Q: The target is a UPF0033 domain-containing protein from Vulcanisaeta.

Target sequence: MRVGELTVDLRGIGCPYGSTLAIQNFRDAPVGSVITFILDDEECYLTLKRLFPLLGQRVIKTEEQNKVYKLSVLKVRFF

Starting antibody Fv: VH: QVQLVQSGAEVKKPGASVKVSCKAFGYNFTSYWIHWVRQAPGQGLEWVGWINPKSGLTLYAQKFQGRVTMTRDTSISTAYMELSRLRSDDTAVYYCARLDDSIYAFDIWGQGTMVTVSS VL: DIQMTQSPSSVSASVGDRVTIACRASESISNRLNWYQQRPGKAPQLLIYAASNLHSGVPSRFSGSGSGTDFTLTINSLQPEDFATYYCQQYQKLPFTFGGGTKLEIK

Modelled complex:
């Protein structure tokens, strides 16, 4: 997979399965990629928003509109 | 032939700005990230930052944050690095390099642009 | 930031010699290390990626080894064109960082 900007649509998927899919897609991405997760489950969104910094990654953008949440994460390091 | 061709040497006074260009040939410009690396005379290599040509997303080394701006023009397959508030220790050859993410290495380098900052 | 330390800073050798250059990372970088050669007045050129893989067109007298924090570049049977400066570079974590270089000079 090329270094780039990717979107992962997780609407209709709750946690913990949604967060598992998010981490898998993020782990597979190369360092330097920006991955945007689209969620409609607030608990899952808040979980991921906290989790990625704990994994040493950088949240670069968040959007919260009409019960749709977007979380953009820069992959800073391999883990 | 895949190559990166940079703009010519620059002589600047302290406090000025310089903008170096890096034009890509022979490959899809937006498919590879462009990094900038500098080398002071007689010294080693120092990473300045990168740009994703597709999105324009940038990341700068902390040392240059606030003084460097990286941009690109995808219509002419060209990346730019601008360094402001120049000082004598910014004197260096500035390289652009393509990252090949299949091997995670700089497989193509520009020829370098000498920037000399002197009063 | 991950610090990369190369040793020696310079080495003097003769054509036909075997030379080994070391690179140490300040934290584990797995195998995420590249080697570059820079001839005088030229841009760096990729030699080895992922610690041990020769880049296309690189002569087989070059080899790389190591993982974790300790890495080596070996040049068997030096040729005149091998007198250059060699840099290691890590890609485990942003920002990418280089070693200080090892200058290989003719004896």

A: All structures and binding outcomes here are predictions, with no measurements behind them.

Q: Numbering each chain sequentially, what does N to D at heavy-chain position 52 do?

A: This CDR-H2 asparagine only grazes target G4 and E5. The mutation is predicted to be neutral, so the starting design remains the parent. Aspartate rests against target G4, and its similar size may explain why it is tolerated.

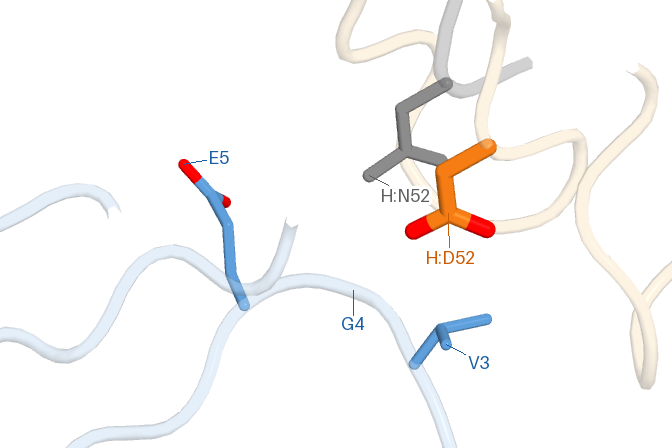
N to D at heavy-chain position 52, with the old side chain gray, the new one orange and target V3, G4 and E5 blue. Dashes in these pictures mark polar contacts in a single prediction; only those that persist from model to model count as bonds in the text.

Q: What about K to W at light-chain position 93?

A: The lysine, in CDR-L3, lies against target R77, putting like charges close together. The mutant comes out level in the prediction and is not kept. Tryptophan also touches R77, so trading the charge for a bulky ring brings no evident gain.

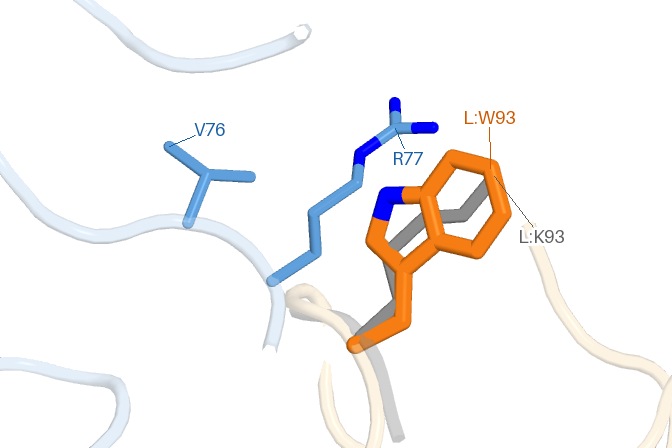
K to W at light-chain position 93, beside target V76 and R77.

Q: And R to F at light-chain position 32?

A: This CDR-L1 arginine leans on target F78. The change is expected to make little difference, and the parent stays. Phenylalanine keeps the contact, suggesting that either side chain offers F78 an adequate surface.

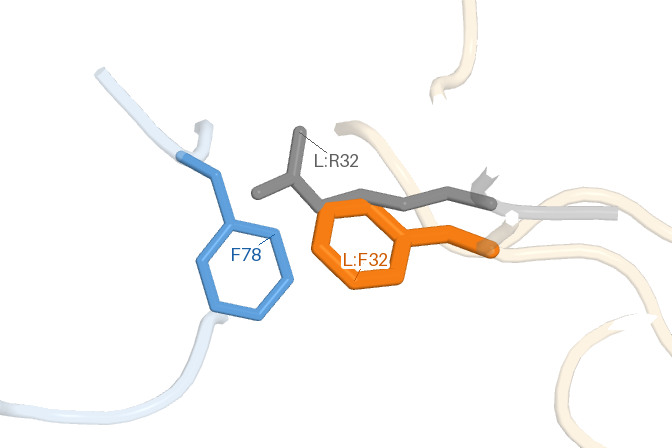
R to F at light-chain position 32, with target F78.

Q: Suppose L to R at heavy-chain position 57 comes with R to V at light-chain position 32?

A: The CDR-H2 leucine touches V34 on a target strand, and the arginine touches target F78. The pair is predicted to be strongly deleterious and is dropped. The model cannot place this antibody reliably. A charge beside hydrophobic V34 or a shorter reach toward F78 could be responsible, but the effects cannot be separated.

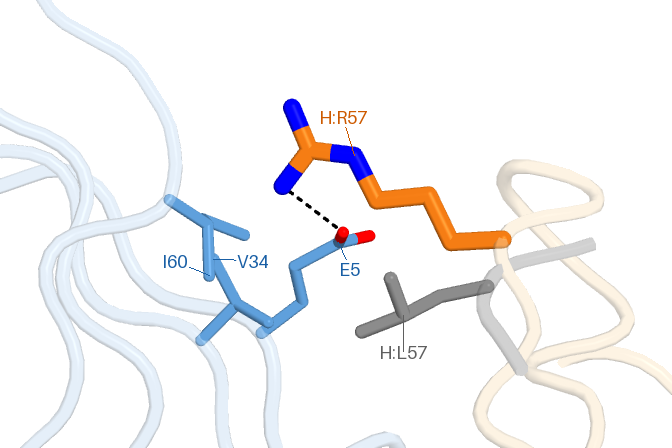
L to R at heavy-chain position 57, with target E5, V34 and I60.

Q: How about D to S at heavy-chain position 101 with L to E at light-chain position 94?

A: The CDR-H3 aspartate contacts target R2 and V3 and hydrogen-bonds to the V3 backbone. The CDR-L3 leucine sits against target V31 and V76, with a hydrogen bond between its backbone and that of V76. The mutant is less likely to bind, by the model, and is set aside. Its binding geometry is uncertain. Glutamate probably suits the valines poorly, though losing the aspartate may also matter.

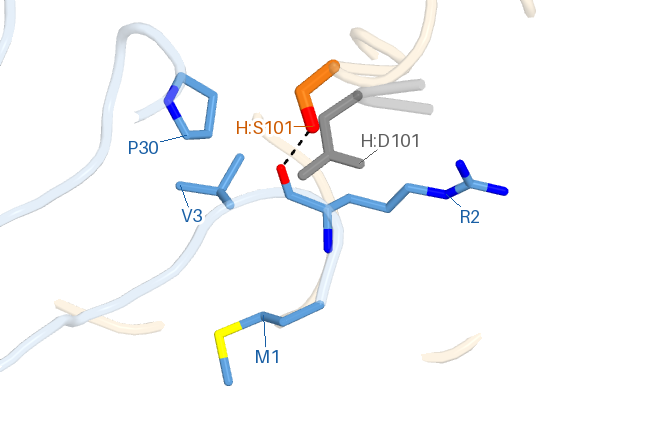
D to S at heavy-chain position 101, with target M1, R2, V3 and P30.

Q: What happens with Y to W at heavy-chain position 32?

A: This CDR-H1 tyrosine just brushes target R2. The mutation is predicted to be neutral and is not carried forward. Tryptophan skims target M1, and elsewhere light-chain Y91 gains contact with target F78. Both rings appear to sit at the fringe of the interface.

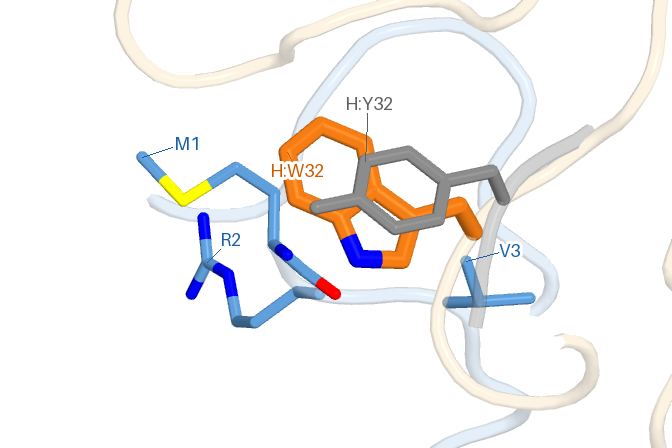
Y to W at heavy-chain position 32, near target M1, R2 and V3.

Q: And next door, W to Y at heavy-chain position 33?

A: The tryptophan rests on target V3 and G32. This mutant comes out far ahead in the prediction and becomes the parent. Tyrosine keeps those contacts, adds target G4 and hydrogen-bonds to the G32 backbone. Glycines leave their backbone accessible, which plausibly suits a flat ring tipped with a hydroxyl. Elsewhere, heavy-chain L57 meets target E5, light-chain Y91 meets target F78, and heavy-chain Y104 loses target P30.

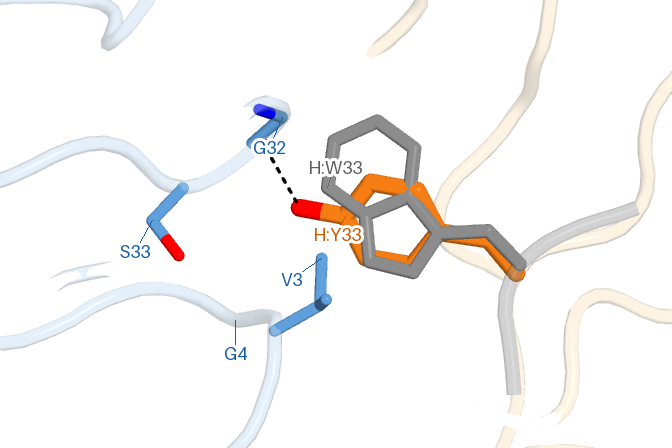
W to Y at heavy-chain position 33, with target V3, G4, G32 and S33.

Q: What does Y to N at heavy-chain position 104 do?

A: In the new parent, this CDR-H3 tyrosine touches target V3, V31 and F78 and hydrogen-bonds to the V31 backbone. The mutation is expected to hurt badly, so tyrosine stays. Asparagine makes only a glancing contact with target P30. It is probably too short and polar to cover that hydrophobic patch and reach the backbone.

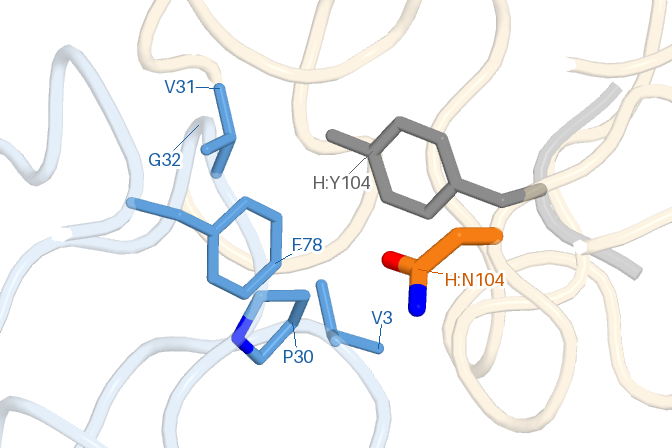
Y to N at heavy-chain position 104, with target V3, P30, V31 and F78.

Q: What about S to D at heavy-chain position 102 plus F to L at light-chain position 96?

A: The CDR-H3 serine has no consistent contact with the target, while the CDR-L3 phenylalanine touches target V31. The pair is predicted to be beneficial, and both mutations enter the parent. Neither new residue engages the target steadily, although heavy-chain Y104 regains target P30. The loops may settle differently, but the contacts do not clearly explain the gain, and neither mutation can take the credit alone.

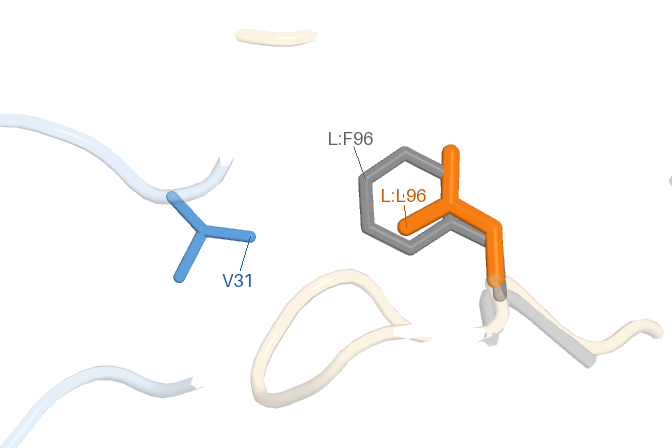
F to L at light-chain position 96, with target V31.

Q: And Y to H at heavy-chain position 33 with L to W at light-chain position 94?

A: The tyrosine touches target V3, G4 and G32, bonding to the G32 backbone, and the leucine lies against target V31 and V76. The mutant falls far behind in the prediction and is discarded. No dependable arrangement of the complex emerges. Histidine may fall short of G32, or tryptophan may crowd the valines, or both.

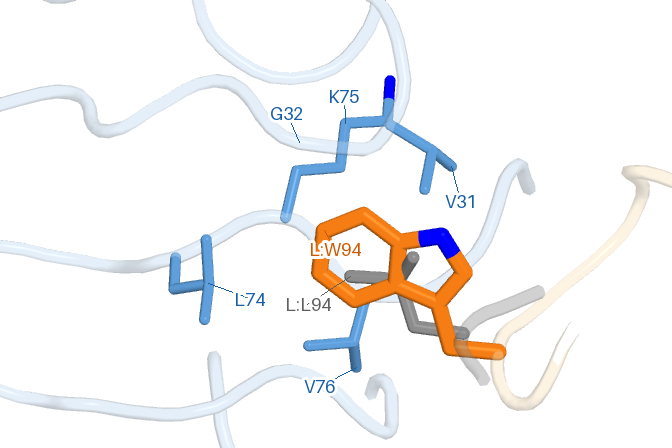
L to W at light-chain position 94, with target V31, G32, L74 and V76.

Q: How does Y to N at heavy-chain position 33 fare?

A: It replaces the same ring on target V3, G4 and G32. The mutant is much less likely to bind, by the model, and the parent stands. Asparagine scarcely reaches V3. Heavy-chain W50 also loses target L74, and heavy-chain N52 loses its hydrogen bond to target E5, suggesting that the tyrosine helps seat CDR-H2 as well.

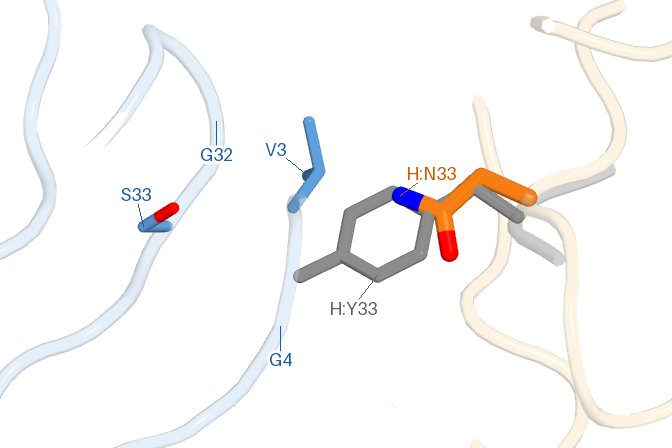
Y to N at heavy-chain position 33, with target V3, G4, G32 and S33.

Q: What about D to G at heavy-chain position 101?

A: The aspartate lies along target R2 and V3, bonding to the V3 backbone. The mutation is predicted to be deleterious and is not kept. Glycine hardly touches either residue, and light-chain Y91 loses target F78. Heavy-chain D102 forms a salt bridge with target R2, but that pairing apparently cannot make up for the lost contacts or the flexibility glycine may add.

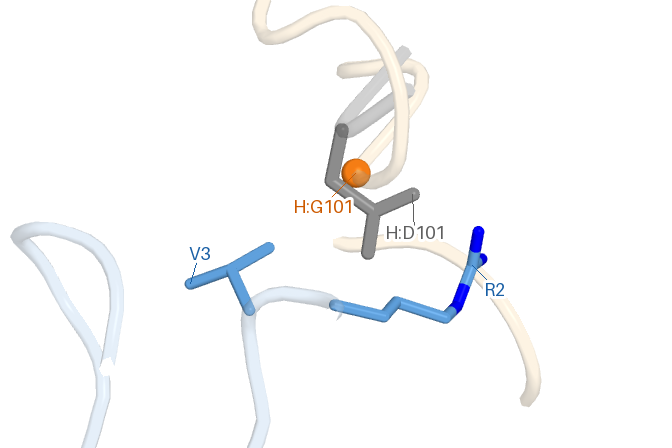
D to G at heavy-chain position 101, with target R2 and V3.

Q: Suppose the heavy chain takes both D to N at position 101 and Y to D at position 104?

A: The aspartate contacts target R2 and V3, and the tyrosine now covers target V3, P30 and V31. Each bonds to the target backbone. The pair is expected to hurt severely and is dropped. Heavy-chain N101 keeps its neighbours but lacks the hydrogen bond, heavy-chain D104 only brushes P30, and heavy-chain L57 loses target E5. Given the earlier asparagine mutant at position 104, losing the ring could account for much of this, though each mutation's share is unknown.

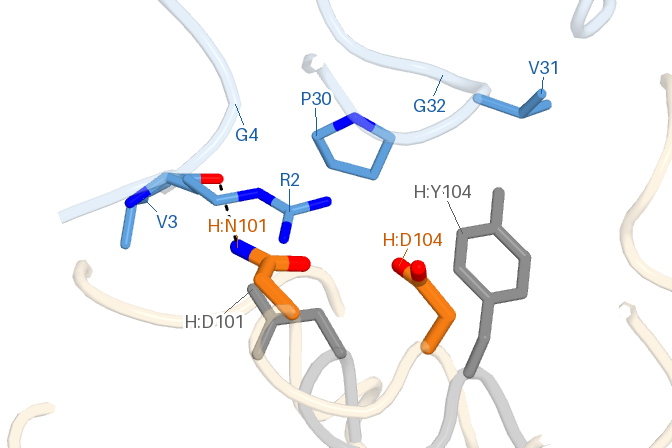
D to N at heavy-chain position 101 and Y to D at position 104, with target R2, V3, P30 and V31.

Q: What does Y to W at heavy-chain position 33 do in this parent?

A: The tyrosine still rests on target V3, G4 and G32 and bonds to the G32 backbone. The mutant comes out far behind in the prediction, so tyrosine remains. Tryptophan touches the same residues without the hydrogen bond, and heavy-chain W50 loses target L74. An aromatic surface alone seems insufficient here, which points to tyrosine's hydroxyl and shape.

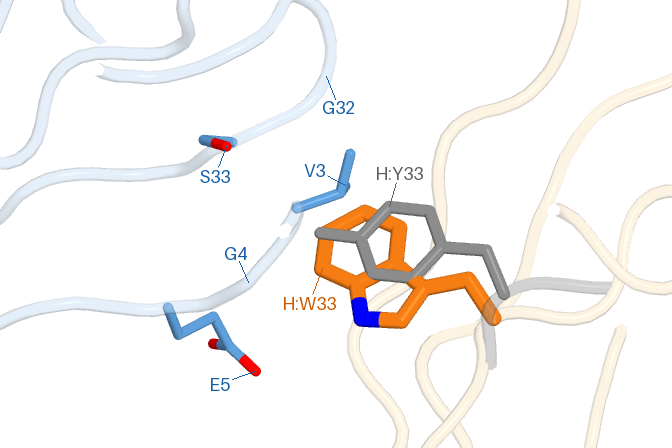
Y to W at heavy-chain position 33, with target V3, G4, E5 and G32.

Q: And L to G at light-chain position 94?

A: The leucine nestles against target V31 and V76 and pairs with the V76 backbone. The mutation is predicted to be strongly deleterious and is rejected. The model finds no trustworthy placement for the antibody. Glycine could still make a backbone bond in principle, so the likely costs are lost hydrophobic contact and a floppier loop.

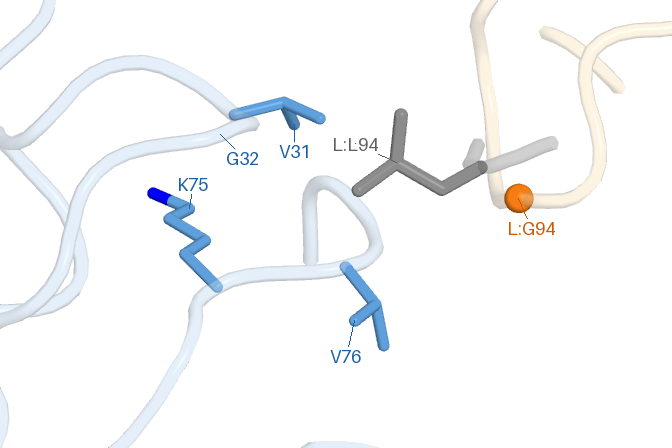
L to G at light-chain position 94, with target V31, G32, K75 and V76.

Q: What about L to H at that light-chain position?

A: The same leucine contacts with target V31 and V76 are at stake. This mutant is less likely to bind, by the model, though the drop is smaller than with glycine, and leucine stays. Histidine keeps V31 and the backbone bond but no longer lies snugly against V76. A polar ring probably fits the valines less well than a branched hydrocarbon does.

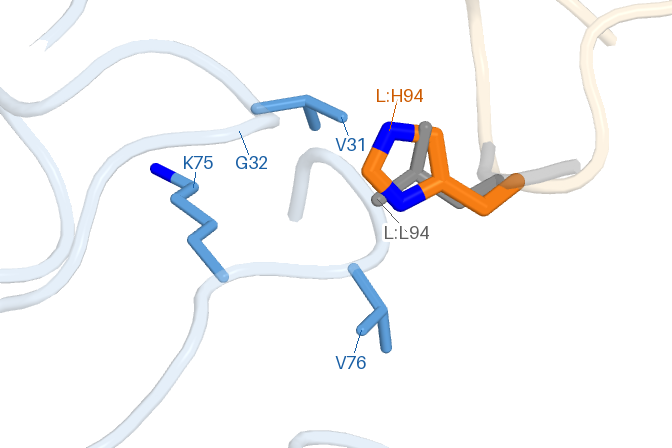
L to H at light-chain position 94, with target V31, G32, K75 and V76.

Q: How does K to A at light-chain position 93 fare?

A: The lysine still sits against the positively charged target R77. The mutation is expected to help, and this mutant becomes the parent. Alanine keeps the contact and presumably relieves the repulsion. Since uncharged tryptophan is neutral in an earlier parent, small size may matter too.

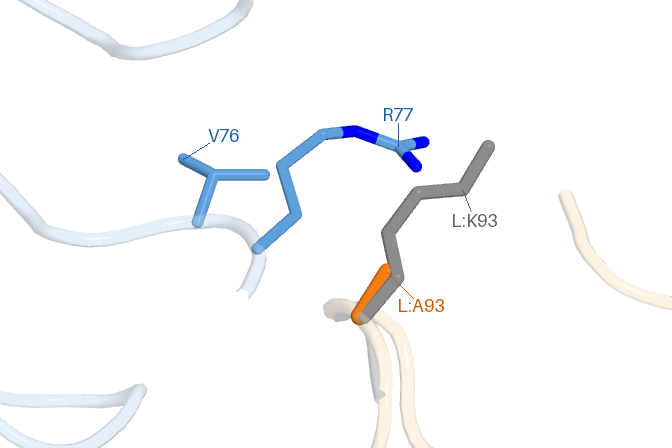
K to A at light-chain position 93, beside target V76 and R77.

Q: And from there, A to R at light-chain position 93?

A: The alanine touches target R77. The mutant comes out behind in the prediction, so alanine is retained. Arginine also touches R77, so the contacts alone do not explain the loss, but a long, positive side chain is plausibly unwelcome beside another arginine.

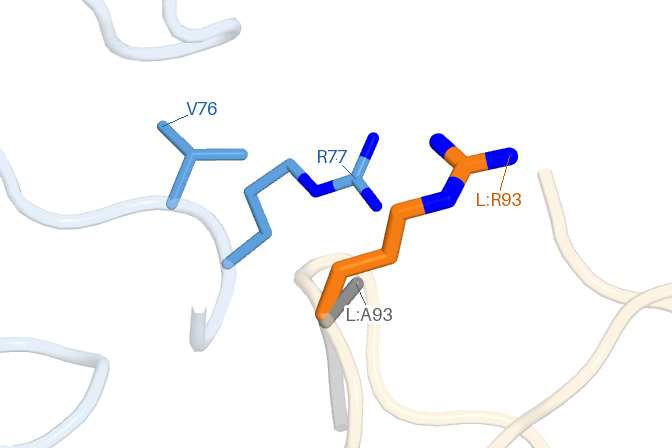
A to R at light-chain position 93, beside target V76 and R77.

Q: Which design is best overall?

A: It is the current parent, which is far more likely to bind than the start, by the model. Its heavy chain carries W to Y at position 33 and S to D at position 102. Its light chain carries K to A at position 93 and F to L at position 96.

Final sequence: VH: QVQLVQSGAEVKKPGASVKVSCKAFGYNFTSYYIHWVRQAPGQGLEWVGWINPKSGLTLYAQKFQGRVTMTRDTSISTAYMELSRLRSDDTAVYYCARLDDDIYAFDIWGQGTMVTVSS VL: DIQMTQSPSSVSASVGDRVTIACRASESISNRLNWYQQRPGKAPQLLIYAASNLHSGVPSRFSGSGSGTDFTLTINSLQPEDFATYYCQQYQALPLTFGGGTKLEIK

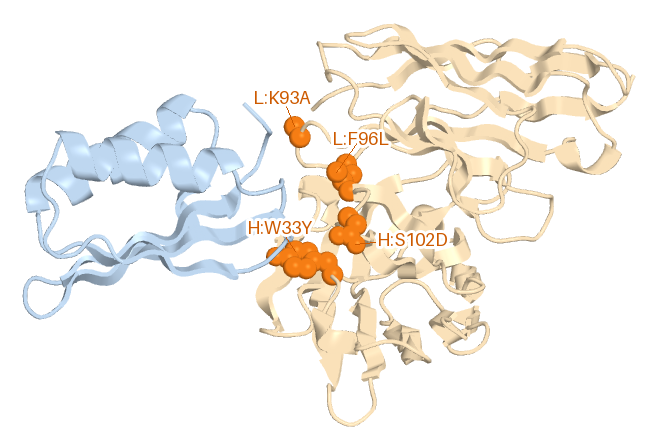
The whole final complex, with the target pale blue, the antibody pale orange and side chains that differ from the start as orange spheres.

Q: What does this target want from a binder?

A: The predictions favor residues that combine close packing with hydrogen bonds to the backbone of the target's loops. In the heavy chain, that means tyrosine at 33 for target V3, G4 and G32, tyrosine at 104 for target V3, P30 and V31, and aspartate at 101 for target V3, with a salt bridge to target R2 in the final complex. In the light chain, it means leucine at 94 for target V31 and V76.

They also favor a small, uncharged residue at light-chain position 93 beside target R77, which pairs with light-chain E27 in the final complex. Heavy-chain D102 and light-chain L96 are supported only as a pair. Heavy-chain positions 32 and 52 and light-chain position 32 each tolerate the one substitution tried alone.

The predictions argue against a positive charge next to target R77, a polar or absent side chain at light-chain position 94, glycine at heavy-chain position 101, and short polar replacements for the tyrosines at heavy-chain positions 33 and 104. At heavy-chain position 33, they disfavor even tryptophan.